# Reading a Designed Interface on Muconolactone Delta-isomerase

The target is muconolactone Delta-isomerase, an enzyme that helps bacteria break down aromatic compounds. The chain shown may be one domain of it.

Target sequence: MREFLVEITTTIPEGTDPAVVDERRAAEAVRARELAAAGHLVRLWRPVGELRSIGLWRASDEAALREEVLGTLPLRAWMTHVVTPVESHPNDPGRPASAQ

The site combines the loop from Thr11 to Glu14, the loop from Arg46 to Leu51, one face of a helix (Val21, Asp22, Arg25, Arg33), strand residue Thr10 and loop residue Leu75. It therefore offers greasy patches, exposed backbone and charges of both signs.

The binder is an 80-residue minibinder that meets this site mainly with its third helix.

Starting binder sequence: SREKFERAEKFLEELREAFRNGDEIEEEELNELERMFKELFAEPPEDEDDDDLYWKIAVAYQHLKRLRRRYYARKRREQQ

Both the structures and the verdicts here are computed: each complex is modelled, and binding is judged from how good the modelled interface looks, not from an experiment. Each mutant is compared with the parent sequence, the best design so far.

## 1. R66E

In the parent sequence, binder Arg66 on helix 3 hydrogen-bonds through its side chain to the backbone of target Ile12 and lies against target Glu14. What happens when a glutamate replaces it?

Prediction: binding is reduced, and the parent sequence stays. Glu66 makes no lasting contact, and two neighbors on the binder, His63 and Arg70, lose their contacts with target Glu14. A likely reason is charge, since the substitution sets an acid near an acidic target residue.

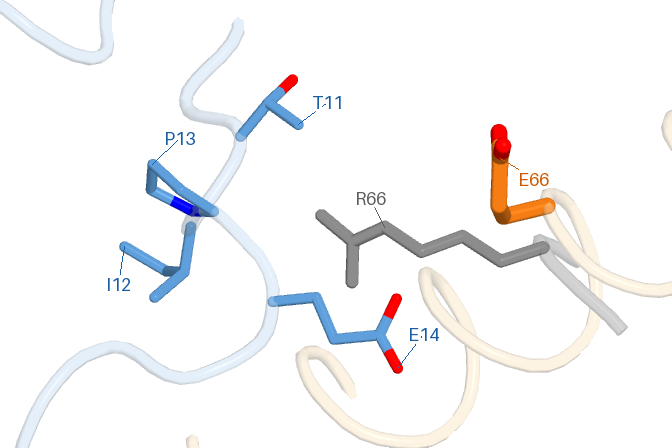
Close-up of R66E, with the old side chain in gray, the new one in orange and target residues Thr11, Ile12, Pro13 and Glu14 in blue. Throughout, dashed lines are the polar contacts of just the one model drawn; only those that persist from model to model count as bonds in the text.

## 2. Q62E

Binder Gln62, also on helix 3, hydrogen-bonds through its side chain to the backbone of target Thr10 and Ile12. Can glutamate, similar in size but negatively charged, take its place?

Prediction: the mutant is expected to be a much weaker binder, so the parent sequence is kept. The model does not place the complex reliably, so no new contacts can be read. Perhaps a charged acid cannot replace the neutral amide against this stretch of backbone.

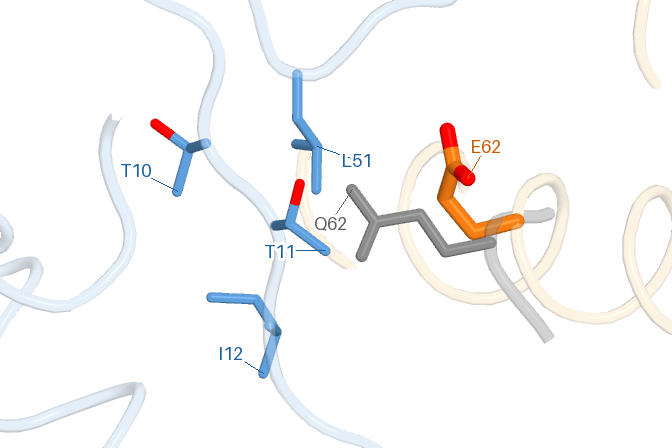
Close-up of Q62E, with target residues Thr10, Thr11, Ile12 and Leu51.

## 3. D52S

Binder Asp52 forms a salt bridge with target Arg25. Is a small, neutral serine a fair exchange for that charge pair?

Prediction: binding is improved, and D52S is carried into the new parent sequence. Ser52 hydrogen-bonds to target Asp22, while binder Trp55 gains contact with target Thr10 and loses it with Ile12. One possible reason is that the substitution removes a negative charge close to acidic Asp22; binder Asp51 still pairs with Arg25.

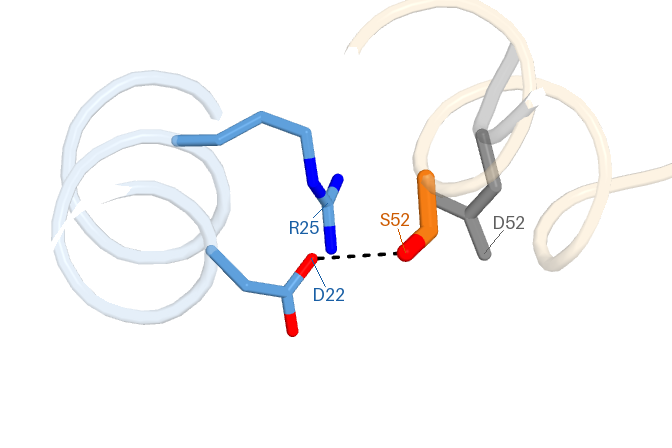
Close-up of D52S, with target residues Asp22 and Arg25.

## 4. F11R/K38Q/W55F

Binder Phe11 and Lys38 have no lasting contact with the target. Binder Trp55 is buried among target Thr10, Val21, Arg25, Leu51 and Leu75. Does the interface tolerate a smaller aromatic ring at 55 alongside the two outlying substitutions?

Prediction: this mutant is expected to be a weaker binder, and none of its changes is kept. Phe55 still touches Val21, Arg25, Leu51 and Leu75 but loses Thr10; positions 11 and 38 remain out of contact. The smaller ring may fill the pocket less well, though the three changes are not separated.

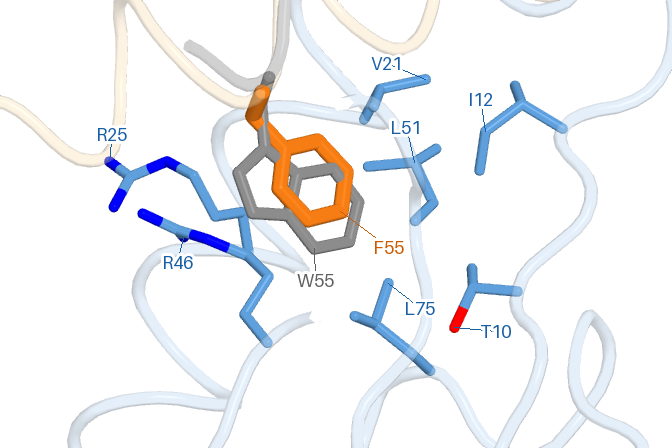
Close-up of W55F, with target residues Thr10, Ile12, Val21, Arg25, Arg46, Leu51 and Leu75.

## 5. D51E/A58L/H63F

Binder Asp51 bridges target Arg25 and Arg46, Ala58 touches target Leu51, and His63 rests against target Glu14. What do a longer acid, a larger greasy side chain and a nonpolar ring do together?

Prediction: binding is improved, and all three substitutions enter the new parent sequence. Glu51 keeps the salt bridge with Arg46 but not Arg25. Leu58 now reaches Arg46, Gly49, Glu50 and Leu51, and Phe63 covers Ile12 as well as Glu14. Binder Tyr54 loses its hydrogen bonds to the backbone of Pro47, Gly49 and Glu50. Added nonpolar surface may outweigh that loss, but the trio cannot be split into individual credits.

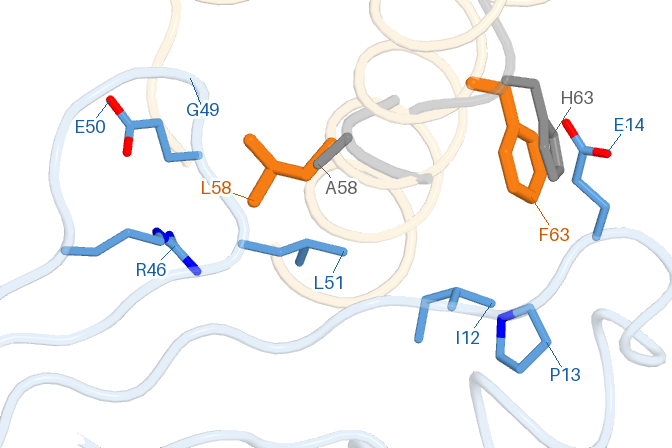
Close-up of A58L and H63F, with target residues Ile12, Pro13, Glu14, Arg46, Gly49, Glu50 and Leu51.

## 6. F41Y/E51P/V59P

Binder Phe41 on helix 2 sits against target Gly49, Glu51 bridges Arg46, and Val59 touches Ile12. Can the binder accept a tyrosine at 41 and prolines at 51 and 59?

Prediction: binding is strongly reduced, and the parent sequence stands. The modelled pose is too uncertain to yield contacts. Proline disfavors the interior of a helix, so the two prolines may disturb helix 3; the effect of Tyr41 remains unknown.

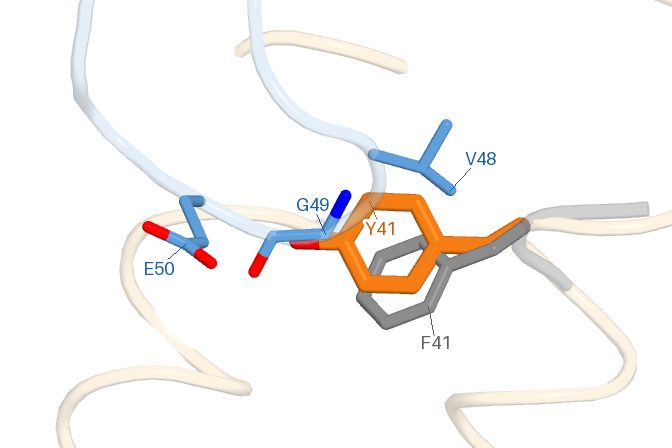
Close-up of F41Y, with the variant laid onto the earlier design's pose and target residues Val48, Gly49 and Glu50.

## 7. K65M

Binder Lys65 only grazes target Gly49. Does it matter if its charge gives way to methionine?

Prediction: binding is essentially unchanged, and the parent sequence is retained. Met65 has no lasting contact. Since Lys65 contributes little contact to begin with, there is probably little to lose.

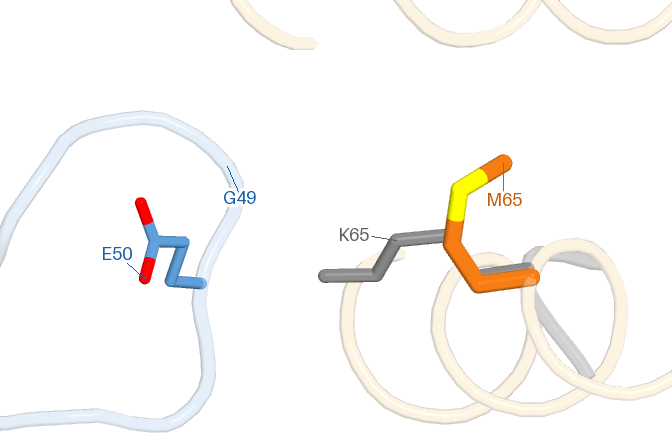
Close-up of K65M, with target residues Gly49 and Glu50.

## 8. S52W/L58Q/Q62W

Binder Ser52 hydrogen-bonds to target Asp22, Leu58 covers Arg46, Gly49, Glu50 and Leu51, and Gln62 holds the backbone of Thr10 and Ile12. What if two bulky tryptophans and a polar glutamine replace them?

Prediction: the mutant is expected to be a far weaker binder, and the parent sequence remains. No trustworthy pose emerges. The set removes a greasy contact and two polar ones at once, which may explain the fall, but no single substitution can be blamed.

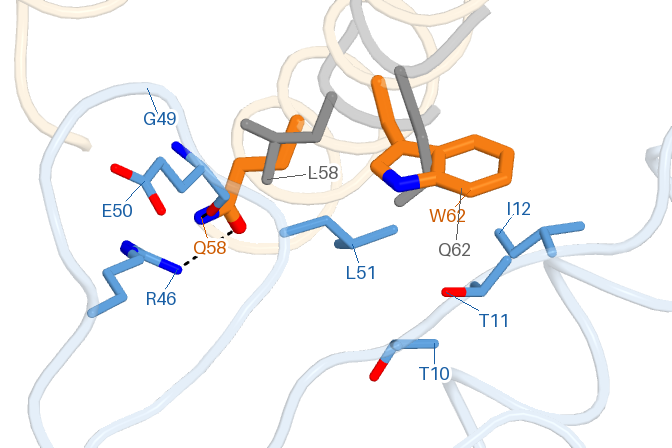
Close-up of L58Q and Q62W, with target residues Thr10, Thr11, Ile12, Arg46, Gly49, Glu50 and Leu51.

## 9. R66S

In the current parent sequence, binder Arg66 still hydrogen-bonds to the backbone of target Ile12. Could a short, neutral serine do the same job?

Prediction: binding is strongly reduced, so Arg66 stays. Ser66 finds no lasting contact, and binder Ser52 also loses its hydrogen bond to Asp22. Serine is probably too short to replace arginine's reach.

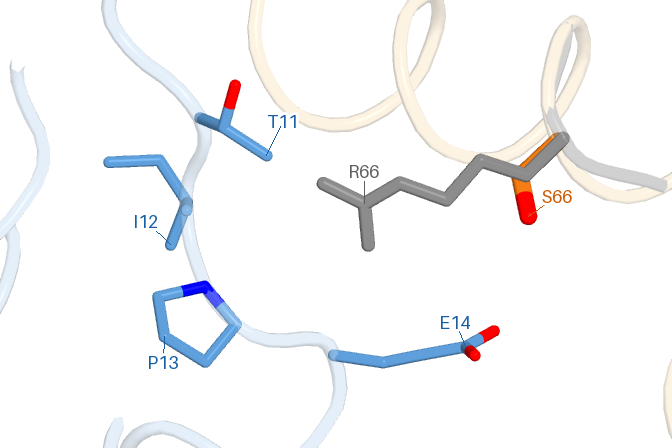
Close-up of R66S, with target residues Thr11, Ile12, Pro13 and Glu14.

## 10. Y54M

Binder Tyr54 now lies against target Arg46, without its earlier backbone hydrogen bonds. Is its aromatic ring still needed?

Prediction: binding is about the same, and the parent sequence is kept. Met54 touches Arg46 only lightly. The flexible nonpolar side chain may be an adequate stand-in here.

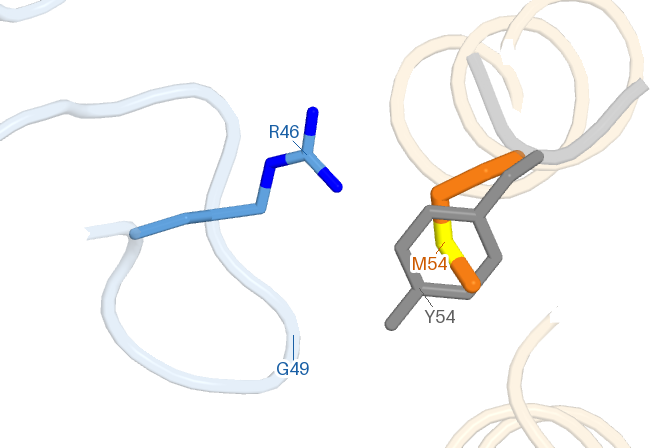
Close-up of Y54M, with target residues Arg46 and Gly49.

## 11. L58G/Y61H/Q62S

Binder Leu58 covers Arg46, Gly49, Glu50 and Leu51, Tyr61 brushes Gly49, and Gln62 hydrogen-bonds to the backbone of Thr10 and Ile12. What follows when all three are exchanged, two of them for much smaller residues?

Prediction: the mutant is expected to be a far weaker binder, and the parent sequence holds. Gly58 keeps only a faint touch on Leu51, His61 still brushes Gly49, and Ser62 loses its partners. Binder Tyr54 gains hydrogen bonds to Arg46 and the Gly49 backbone, and Trp55 regains Thr10. These gains apparently do not make up for the lost side-chain bulk and reach, whose shares remain unresolved.

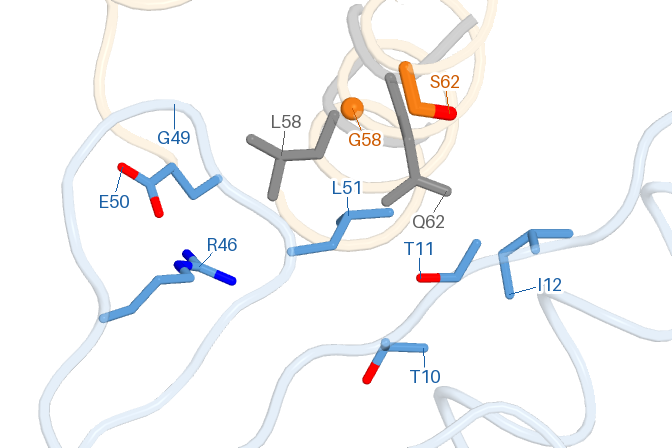
Close-up of L58G and Q62S, with target residues Thr10, Thr11, Ile12, Arg46, Gly49, Glu50 and Leu51.

## 12. E48D

Binder Glu48 sits at the edge, just reaching target Arg33. Does a shorter acid make a difference?

Prediction: binding is unchanged for practical purposes, and the parent sequence stays. Asp48 loses the slight contact, probably because it is shorter, and that contact seems to have mattered little.

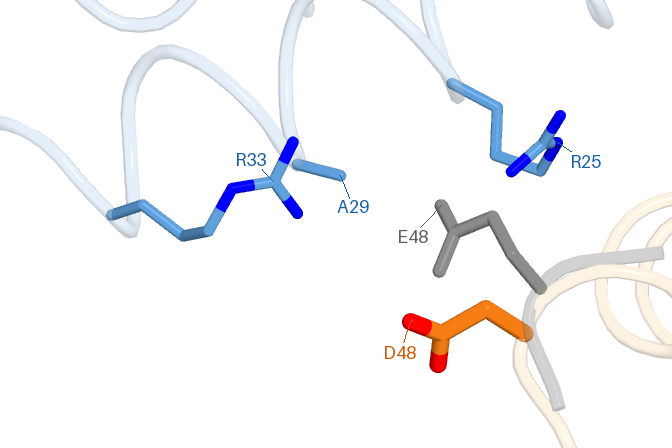
Close-up of E48D, with target residues Arg25, Ala29 and Arg33.

## 13. E51F

Binder Glu51 forms a salt bridge with target Arg46. Can a large aromatic side chain substitute for the acid?

Prediction: binding is strongly reduced, and Glu51 is retained. Phe51 makes no lasting contact, and binder Tyr54 leaves Arg46, although Trp55 gains Ile12. Phenylalanine has no charge to pair with the arginine, a likely reason for the loss.

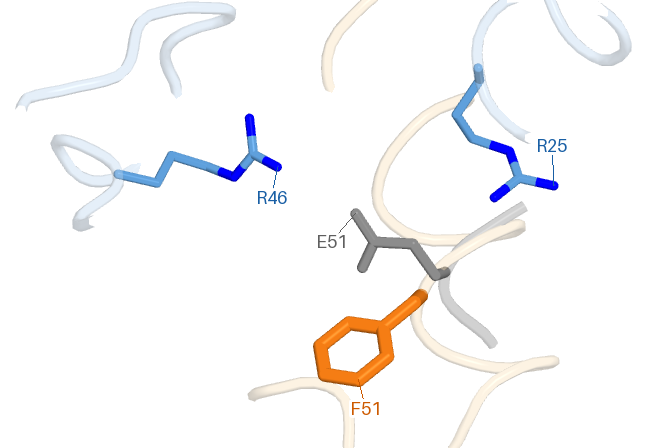
Close-up of E51F, with target residues Arg25 and Arg46.

## 14. E51M/K65H/R70A

Binder Glu51 pairs with target Arg46, Lys65 grazes Gly49, and Arg70 forms a salt bridge with target Glu14. How does the interface fare when all three charged residues are replaced?

Prediction: binding is reduced, and the parent sequence is unchanged. None of the new side chains holds a lasting contact. Binder Ser52 loses Asp22 and Tyr54 loses Arg46, while Lys56 gains a salt bridge with Asp22 and Val59 reaches Leu51. Losing two salt bridges may explain the result, but their separate weights are unknown.

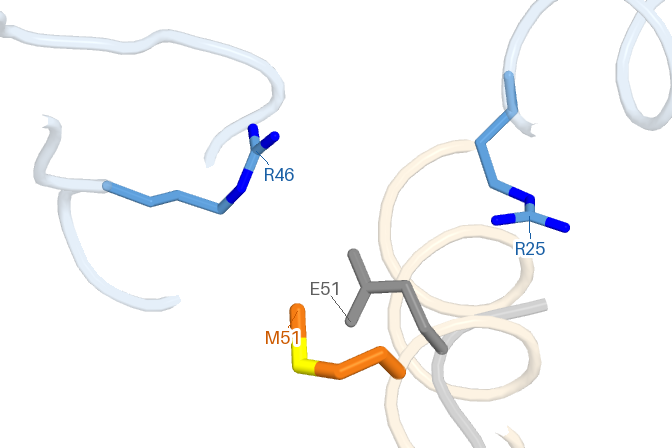
Close-up of E51M, with target residues Arg25 and Arg46.

## 15. E48K/F63Y/R66V

Binder Glu48 just reaches target Arg33, Phe63 covers Ile12 and Glu14, and Arg66 hydrogen-bonds to the Ile12 backbone. What happens with a reversed charge, an added hydroxyl and a greasy valine?

Prediction: the mutant is expected to be a far weaker binder, and the parent sequence remains. The pose is too unsure to show new contacts. Valine cannot make arginine's side-chain hydrogen bond, which may contribute, but the other two changes are not ruled out.

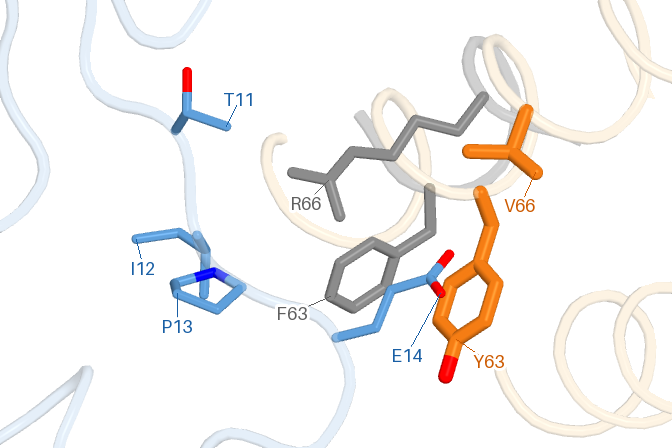
Close-up of F63Y and R66V, with the variant laid onto the earlier design's pose and target residues Thr11, Ile12, Pro13 and Glu14.

## 16. S52D/W55F/R66N

Binder Ser52 hydrogen-bonds to Asp22, Trp55 fills the space among Val21, Arg25, Leu51 and Leu75, and Arg66 holds the Ile12 backbone. What if aspartate returns at 52 while 55 and 66 become smaller?

Prediction: binding is strongly reduced, and none of the substitutions is adopted. The model settles on no dependable pose. Less aromatic surface, a shorter side chain at 66 and an acid near Asp22 are all plausible causes, and they cannot be told apart.

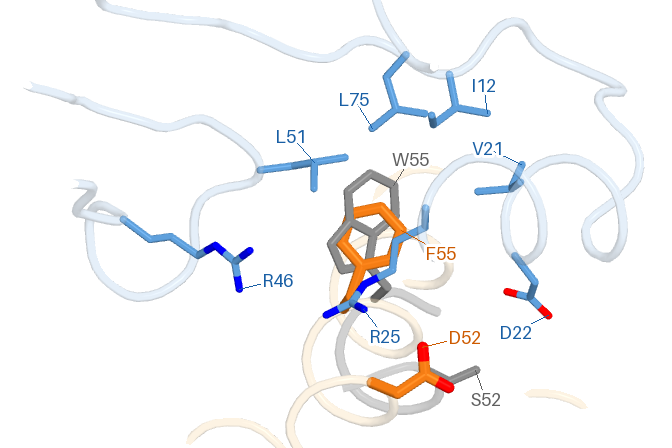
Close-up of W55F and S52D, with target residues Ile12, Val21, Asp22, Arg25, Arg46, Leu51 and Leu75.

## 17. K65I

Binder Lys65 touches target Gly49 only lightly. Does a branched, greasy isoleucine change the picture?

Prediction: binding is again about the same, and the parent sequence is kept. Ile65 makes no lasting contact, consistent with a position that has little to do with the target.

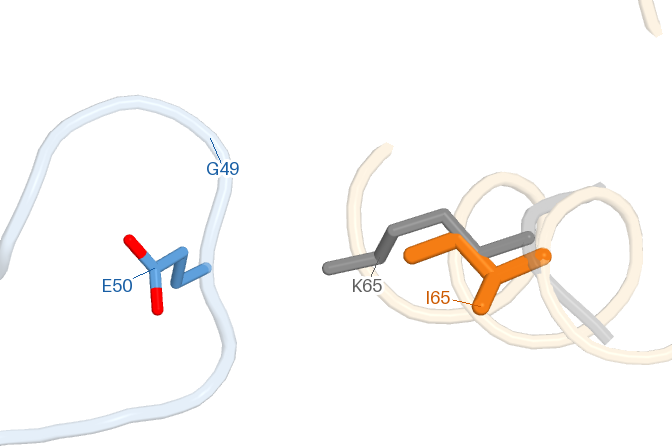
Close-up of K65I, with target residues Gly49 and Glu50.

## The final design

The overall best is the parent sequence set in trial 5, carrying D51E/D52S/A58L/H63F relative to the start. It is predicted to be a far stronger binder than the starting design, with a confidently modelled interface.

Final binder sequence: SREKFERAEKFLEELREAFRNGDEIEEEELNELERMFKELFAEPPEDEDDESLYWKILVAYQFLKRLRRRYYARKRREQQ

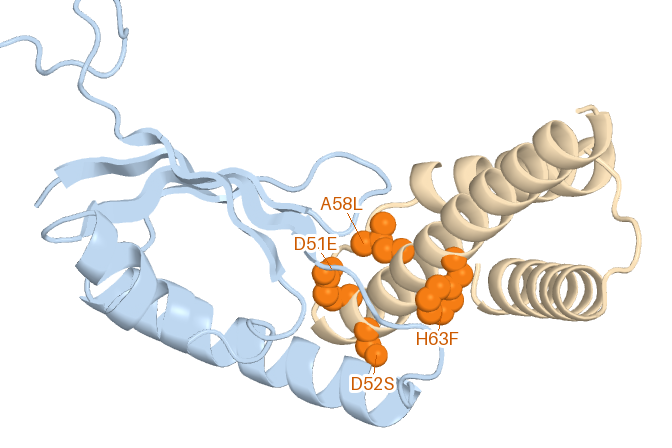
The whole final complex, with the target in pale blue, the binder in pale orange and the side chains that differ from the start as orange spheres.

## What this target wants from a binder

The predictions favor a third helix that combines polar anchors with greasy cover. The clearest anchors are Gln62, for the backbone of target Thr10 and Ile12, and Arg66, for the Ile12 backbone. Gln62 fails as glutamate, and Arg66 fails as glutamate or serine, each tested alone. Position 51 favors an acid facing target Arg46; phenylalanine alone is strongly disfavored there.

Greasy cover is favored at 55, 58 and 63, with less certainty. Trp55 suits the patch around Val21, Leu51 and Leu75, and both mutants with phenylalanine there do worse, but always alongside other changes. Leu58 and Phe63 arrive together with D51E, and their replacements are tested only in groups. At 52, a small neutral serine near target Asp22 is favored over aspartate, by a direct comparison in the starting background.

Arg16 and Arg70 both pair with target Glu14, but Arg16 is never varied and Arg70 changes only in a group. Positions 48, 54 and 65 look forgiving of the single substitutions tried: aspartate, methionine, and methionine or isoleucine, respectively.

The predictions advise against an acid at 62 or 66, loss of the acid at 51 and, more tentatively, shrinking the side chains at 55 and 58 or placing prolines within helix 3.